The binder covers a mostly helical surface of a winged helix-turn-helix transcriptional regulator from Alphaproteobacteria, where nonpolar side chains lie among charged ones. Every structure and outcome here is a computed prediction about the interface, and none is measured.

Target sequence: MARKKNIEKSGLENQVGHLLRRVFHKARGRMQKKIAETGLSPMQTAAMTSLRKLGPTSQNKLGRRIGMEPGNVHGLVDRLLKKGMITSKFVDEGPGLHILDLTEEGQKIVDMVIPLGAEANKETLAPLSPEEQEQFMDYLRRLL

Starting binder: DDDEEEELEELIEEVEEAIEEGDVDTMFILFFKLDARVDDDDDEESDIIMIAFLRLIVYMSRHS

Structure prediction before any mutation:
Amino acid sequence: MARKKNIEKSGLENQVGHLLRRVFHKARGRMQKKIAETGLSPMQTAAMTSLRKLGPTSQNKLGRRIGMEPGNVHGLVDRLLKKGMITSKFVDEGPGLHILDLTEEGQKIVDMVIPLGAEANKETLAPLSPEEQEQFMDYLRRLL
Amino acid sequence: DDDEEEELEELIEEVEEAIEEGDVDTMFILFFKLDARVDDDDDEESDIIMIAFLRLIVYMSRHS
């Protein structure tokens, strides 16, 4: 293990890791900048995208979907409610729970996420032709 | 620590499944989950996460 790690880090692999890290940080920054145009934080975006995919769902299910602790999910949901991005409807069946759903305004905002993300990704990949992008993906798959 | 490695493996499998299905909404969810796990101090785990992230970015640009 130590010998393998030294080989991976000491030669050509170190140069590759450095380049991949630089490409990754540029791509991440471009995506974050574009998504910020919606006015949503990254986790607010994940929550609203999840609601679009799942439809109406409980707060606990939403939290599990986006990988957030229950206490943090409460704060996120409260902020989305105050922004008018979601609604909460009480369902009095069984123990009772609040079902979250997108508002009309929330739906409009989340519909912007995919086109904005695509734009950011296009900017990241723009130095490569479409054929080069396919080859890049093939290389990434083989490195995994 | 074993639980963390298992969680990473499951996350990578979800990435592969979302890409195979062309499920763009799930790709965005996974993008943010991967983003939350970025750790510049851990080269091996960070490299795996970065490669999966780059795969998502490319597929999201082509399927959205």
């Amino acid at each position: 293990m130590a010998r393998k790690k030294n080989i991976e880090k000491s030669g050509l692999e170190n140069q590759v890791g450095h380049l991949l890290r630089r490409v990754f940080h540029k791509a991440r920054g471009r995506m974050q900048k574009k998504i910020a145009e919606t006015g949503l934080s990254p986790m607010q975006t994940a929550a609203m995208t999840s609601l679009r995919k799942l439809g109406p769902t409980s707060q606990n299910k939403l939290g599990r979907r986006i990988g957030m602790e229950p206490g943090n999910v409460h704060g996120l949901v409260d902020r989305l409610l105050k922004k008018g991005m979601i609604t909460s409807k009480f369902v009095d069946e069984g123990p009772g729970l609040h079902i979250l759903d997108l508002t009309e305004e929330g739906q409009k905002i989340v519909d912007m996420v995919i086109p904005l993300g695509a734009e950011a990704n296009k900017e990241t990949l723009a130095p490569l032709s479409p054929e080069e992008q396919e080859q890049f993906m093939d290389y990434l798959r083989r490195l995994l | 620590d074993d639980d963390e490695e298992e969680e990473l493996e499951e996350l990578i499998e979800e990435v592969e499944e979302a890409i195979e299905e062309g499920d763009v909404d799930t790709m965005f969810i996974l993008f943010f989950k991967l983003d939350a796990r970025v750790d510049d101090d851990d080269d091996e785990e960070s490299d795996i996460i970065m490669i999966a992230f780059l795969r998502l970015i490319v597929y999201m640009s082509r399927h959205s």

The binder has 64 residues and begins without a reliably predicted placement on the target. Each mutant is made from, and compared with, the best design so far, called the parent sequence.

## Mutant 1: Val38→Tyr

Val38→Tyr comes out ahead in the prediction. The binder now has a credible pose, with this loop tyrosine lying against the target's Phe24 and His25. Its ring probably offers these aromatic neighbours a broader surface than valine can. The edit is carried forward.

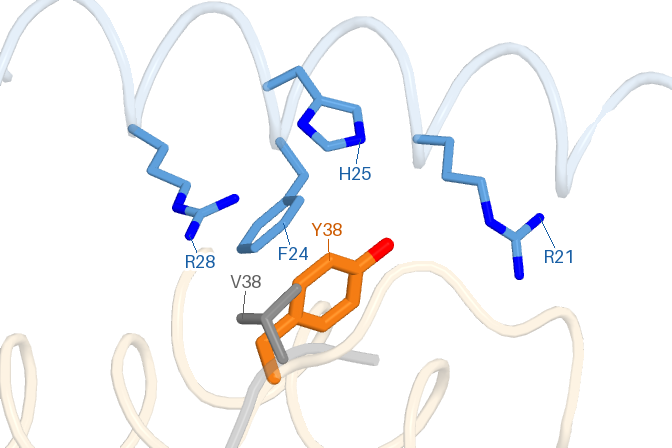
Val38→Tyr, old side chain in gray and new in orange, with the target's Arg21, Phe24, His25 and Arg28 in blue. Only one of the repeated predictions is pictured each time, with dashes for its possible hydrogen bonds; a bond that most other predictions lack is treated as absent in the text.

## Mutant 2: Asp35→Trp

With Asp35→Trp, predicted affinity falls. Asp35, in the binder's second helix, forms a salt bridge with the target's Arg28. Tryptophan removes the charge and adds bulk, either of which could explain why the pose becomes uncertain. Aspartate stays.

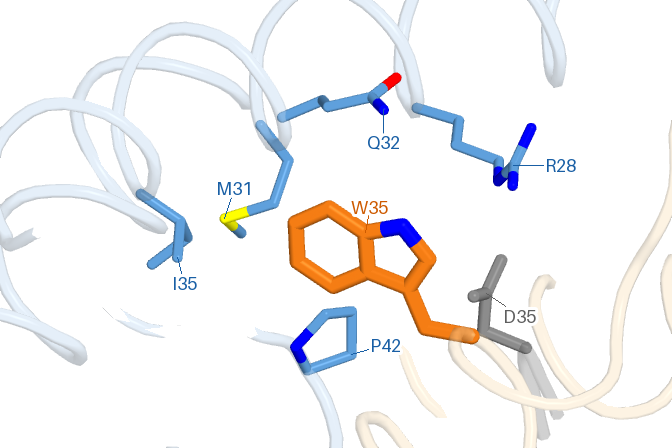
Asp35→Trp near the target's Arg28, Met31 and Ile35.

## Mutant 3: Phe32→Asp

Phe32→Asp ranks far lower. In the parent sequence, this second-helix ring rests on the target's Pro42, Thr45 and Ala46, while the mutant has no dependable pose. A small charged group likely covers this largely nonpolar patch poorly and is costly to bury there.

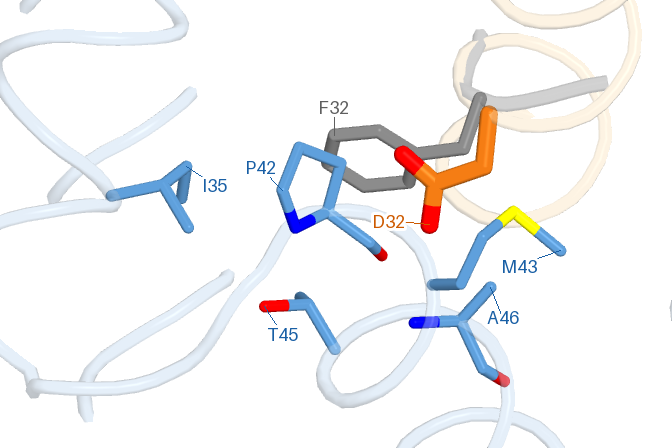
Phe32→Asp, laid onto the earlier pose, with the target's Pro42, Thr45 and Ala46.

## Mutant 4: Arg55→Tyr

Arg55→Tyr comes out far behind in the prediction. Arg55, in the binder's third helix, touches the target's Met137 but also brings a positive charge close to the target's Arg141. Tyrosine removes that like-charge pairing, yet the binder can no longer be placed reliably. Perhaps a rigid ring fits badly where a flexible chain sat.

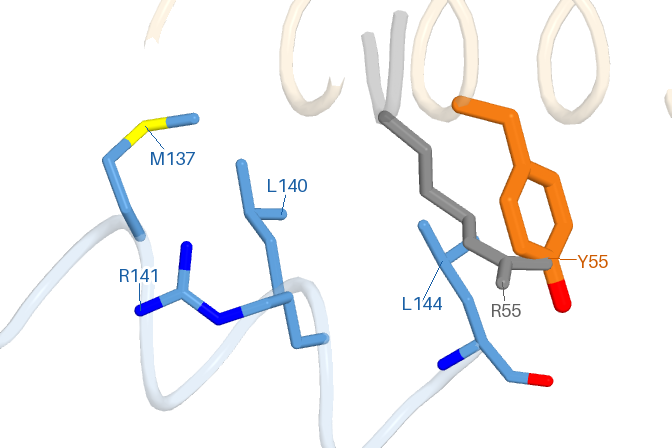
Arg55→Tyr among the target's Met137, Leu140, Arg141 and Leu144.

## Mutant 5: Arg55→Phe

Predicted affinity also drops sharply with Arg55→Phe. Again, no trustworthy pose replaces the one with arginine against the target's Met137. Since phenylalanine lacks tyrosine's hydroxyl, the ring they share is the likelier problem, and the parent sequence is unchanged.

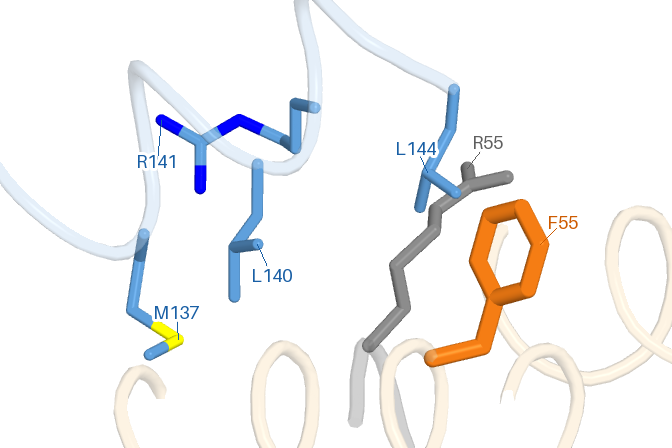
Arg55→Phe among the target's Met137, Leu140, Arg141 and Leu144.

## Mutant 6: Lys33→Tyr

Lys33→Tyr ranks lower. Lys33, in the second helix, leans on the target's Ile66, presumably through the hydrocarbon part of its side chain. Tyrosine may be too wide to do the same, though the mutant's placement is too uncertain to tell.

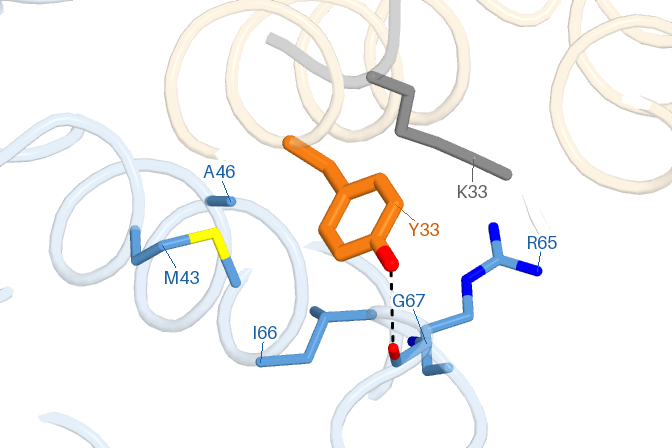
Lys33→Tyr near the target's Arg65, Ile66 and Gly67.

## Mutant 7: Phe53→Met

Phe53→Met leaves predicted affinity about level. The third-helix phenylalanine meets the target's Phe24, Ala27 and Arg28, whereas methionine keeps only Phe24. Meanwhile, the binder's Leu54 trades the target's Leu140 for Phe24, and the backbone of binder Ile57 gains a hydrogen bond to target Asn121. These changes may cancel, and the edit is not kept.

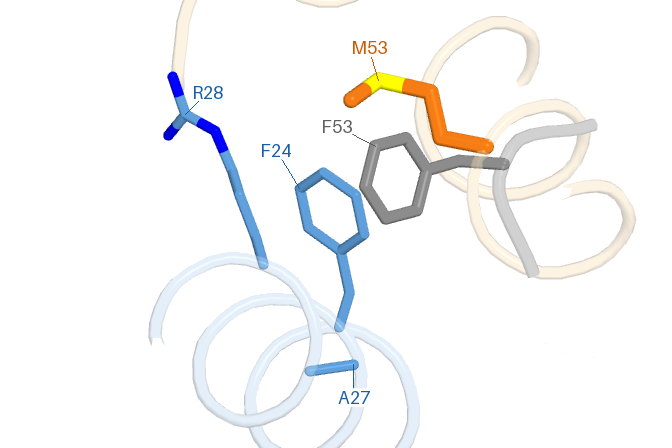
Phe53→Met beside the target's Phe24, Ala27 and Arg28.

## Mutant 8: Leu54→Tyr

The Leu54→Tyr mutant ranks far below the parent sequence. Leu54 sits in the third helix against the target's Leu140, and with tyrosine no convincing complex emerges. A large ring with a polar tip may be hard to accommodate in this greasy spot.

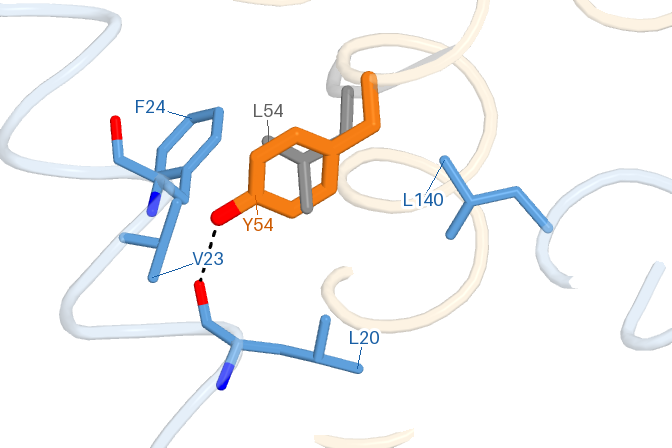
Leu54→Tyr with the target's Leu20, Val23, Phe24 and Leu140.

## Mutant 9: Asp43→Ser

Asp43→Ser makes no real difference to the ranking. Neither residue at this binder loop position keeps steady contact with the target, so the lost charge probably matters little to the interface. The parent sequence retains aspartate.

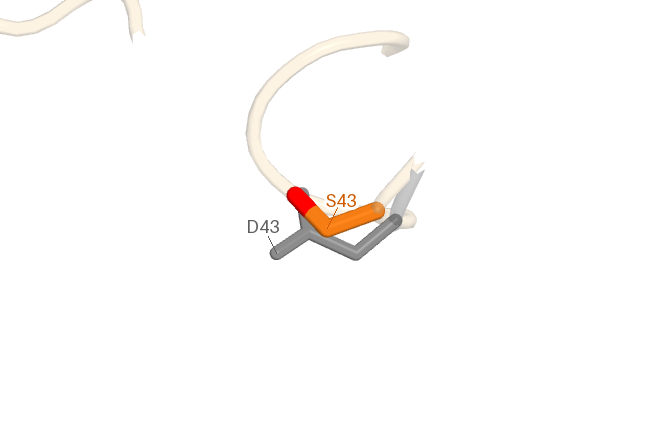
Asp43→Ser, with no target residue close enough to be drawn.

## Mutant 10: Arg55→Met

With Arg55→Met, predicted affinity rises sharply. Methionine keeps arginine's contact with the target's Met137 and also nestles against Leu140, Arg141 and Leu144. The binder's Ile12, in the first helix, now reaches target Leu144 too.

Removing the repulsion with Arg141 cannot be the whole explanation, because both aromatic edits remove it as well. The site seems to favor a side chain that is uncharged, slender and flexible. This mutant becomes the parent sequence.

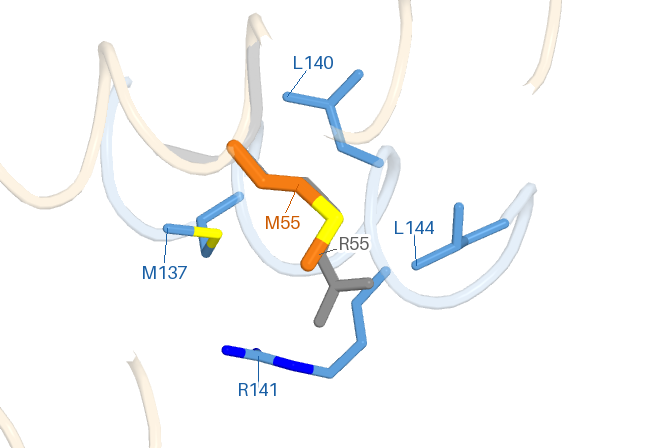
Arg55→Met among the target's Met137, Leu140, Arg141 and Leu144.

## Mutant 11: Leu54→Ile

Leu54→Ile falls far behind in the prediction, and the pose that holds leucine against the target's Leu140 is no longer dependable. The two residues are the same size and similarly nonpolar, which points to shape. Isoleucine branches next to the backbone and may crowd the helix or miss the target surface.

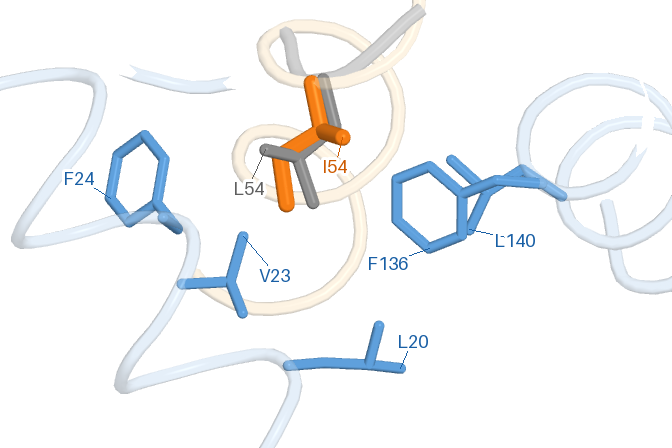
Leu54→Ile with the target's Val23, Phe24, Phe136 and Leu140.

## Mutant 12: Met50→Leu

Met50→Leu ranks much lower. Met50, in the third helix, lies along the target's Arg21 and Phe24, while the leucine mutant lacks a clear placement. Methionine's longer, unbranched chain can plausibly follow that surface in a way forked leucine cannot, so it stays.

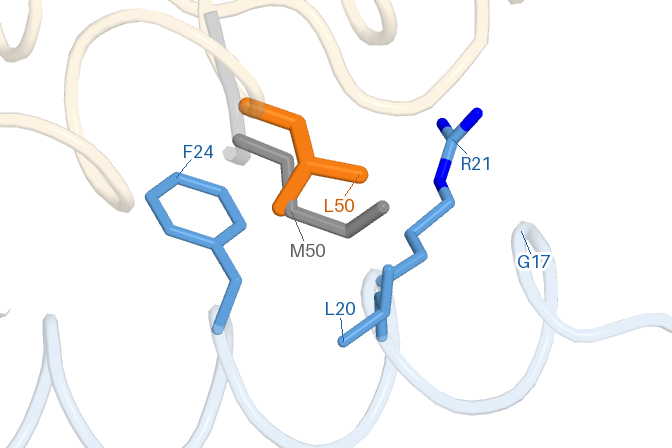
Met50→Leu next to the target's Leu20, Arg21 and Phe24.

## Mutant 13: Leu54→Ala

Predicted affinity falls steeply for Leu54→Ala, again without a reliable pose. A methyl group is probably too short to reach the target's Leu140 as leucine does. Together with tyrosine and isoleucine, this suggests that the position needs nonpolar reach without a ring or a branch near the backbone.

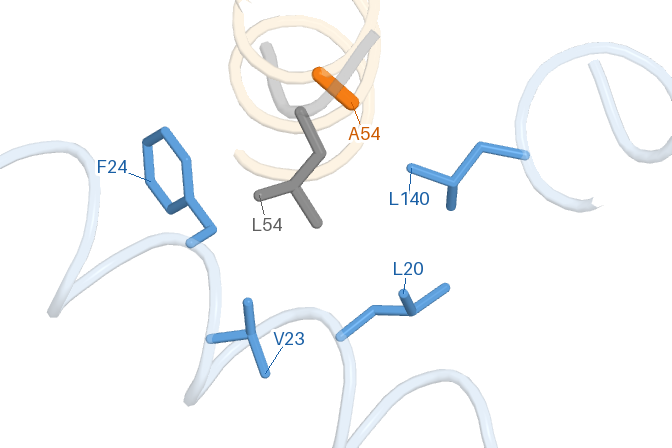
Leu54→Ala with the target's Leu20, Val23, Phe24 and Leu140.

## Mutant 14: Glu16→Asp + Asp42→Glu + Ser61→Asp

Glu16→Asp + Asp42→Glu + Ser61→Asp comes out far behind in the prediction. In the first helix, Glu16 rests on the target's Leu144, but the shorter aspartate only grazes Arg141. In the loop, Glu42 touches the target's Arg21 without the salt bridge that Asp42 makes. In the third helix, position 61 keeps target Asn121 but exchanges Lys122 for Leu125, putting a charge beside a nonpolar side chain.

Although the backbone of binder Ile57 gains a hydrogen bond to target Asn121, binder Ile12 and Val58 lose target Leu144 and Gln133, respectively. No single edit can be blamed, and none is kept.

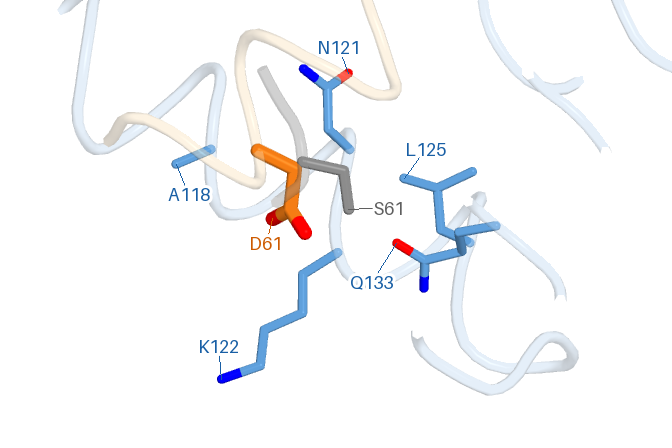
Ser61→Asp near the target's Asn121, Lys122, Leu125 and Gln133.

## Mutant 15: Asp42→Pro

Asp42→Pro ranks far lower. The salt bridge to the target's Arg21 disappears, and proline makes no lasting target contact. Binder Asp39 gains a salt bridge with target Arg28, but binder Asp40 loses its hydrogen bond to target His25. Binder Ile12 and Val58 again let go of target Leu144 and Gln133. Beyond removing a charge, proline may reshape the loop and shift the binder.

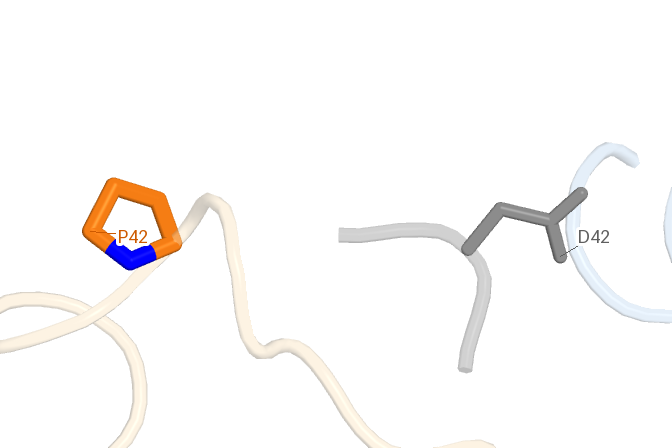
Asp42→Pro, with the old binder laid onto the new pose and no target residue close enough to be drawn.

## Mutant 16: Met60→Phe

Met60→Phe comes out ahead in the prediction. The third-helix methionine only brushes the target's Ala118 and Asn121, whereas phenylalanine settles onto Ile114, Gly117 and Ala118. The small glycine and alanine likely leave room for a flat ring.

Binder Tyr59 also gains a hydrogen bond to target Arg141, while binder Phe32, Val58 and Ser61 lose contact with target Thr45, Gln133 and Asn121, respectively. The edit joins the parent sequence.

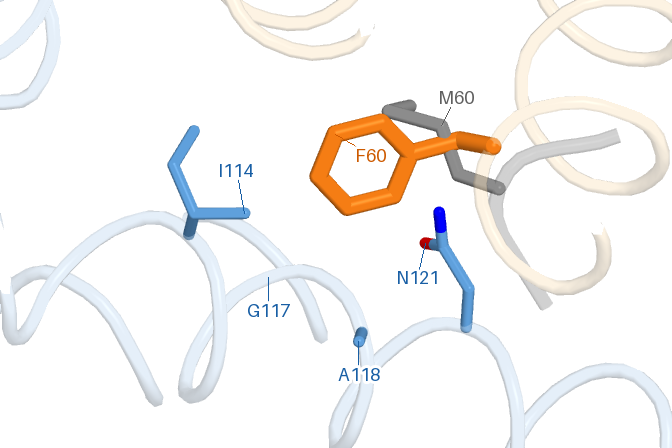
Met60→Phe with the target's Ile114, Gly117, Ala118 and Asn121.

## Mutant 17: Leu54→Met + Ile57→Val + Arg62→Leu

Predicted affinity rises with Leu54→Met + Ile57→Val + Arg62→Leu, all in the third helix. Met54 keeps the target's Leu140 and adds Val23 and Phe24, consistent with a preference for flexible nonpolar reach. Val57 retains target Asn121 and Leu125 but gives up Ala27. Leu62 replaces a salt bridge to target Glu134 with packing against Pro130, Gln133 and Glu134.

Contacts shift elsewhere too: the target's Met31, for example, now meets binder Phe28 in place of Phe32. The three edits are carried forward together, and the gain cannot be assigned to any one of them.

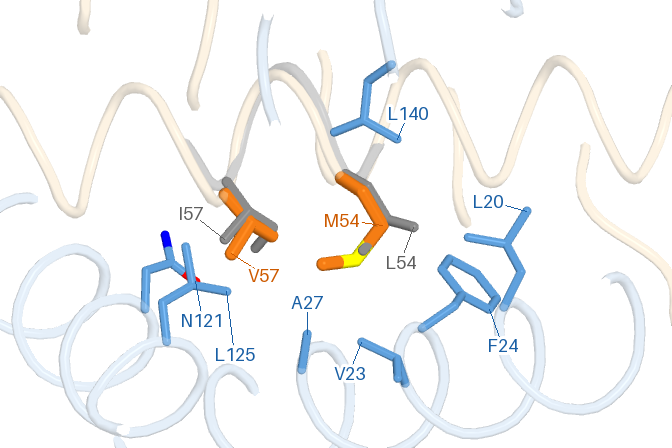
Leu54→Met + Ile57→Val with the target's Val23, Phe24, Asn121, Leu125 and Leu140.

## What the predictions favor

The best design overall is mutant 17, which carries Val38→Tyr + Leu54→Met + Arg55→Met + Ile57→Val + Met60→Phe + Arg62→Leu. It ranks far above the start and has a confidently predicted interface.

Final binder: DDDEEEELEELIEEVEEAIEEGDVDTMFILFFKLDARYDDDDDEESDIIMIAFMMLVVYFSLHS

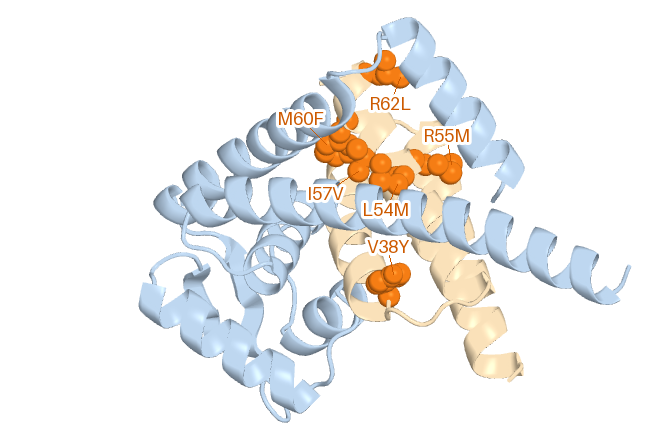
The whole final complex, target in pale blue and binder in pale orange, with side chains that differ from the start as orange spheres.

The predictions favor flexible, nonpolar side chains at the centre of the binder's third helix. Methionines at 50, 54 and 55 cover the target's Leu20, Val23, Phe24, Met137, Leu140 and Leu144, though Met54 is only tested alongside other edits. Aromatic rings suit binder position 32 over target Pro42 and Ala46, position 38 beside target Phe24, and position 60 by target Ala118.

Around this core, the models favor acidic binder residues facing the target's arginines. Asp35 pairs with Arg28, and Arg21 pairs with Asp42 in earlier designs and Asp40 in the final one.

The predictions argue against rings at binder positions 33, 35, 54 and 55, leucine at 50, isoleucine or alanine at 54, aspartate at 32, proline at 42, and a positive charge beside the target's Arg141. On this surface, they favor a nonpolar side chain only where its shape also fits.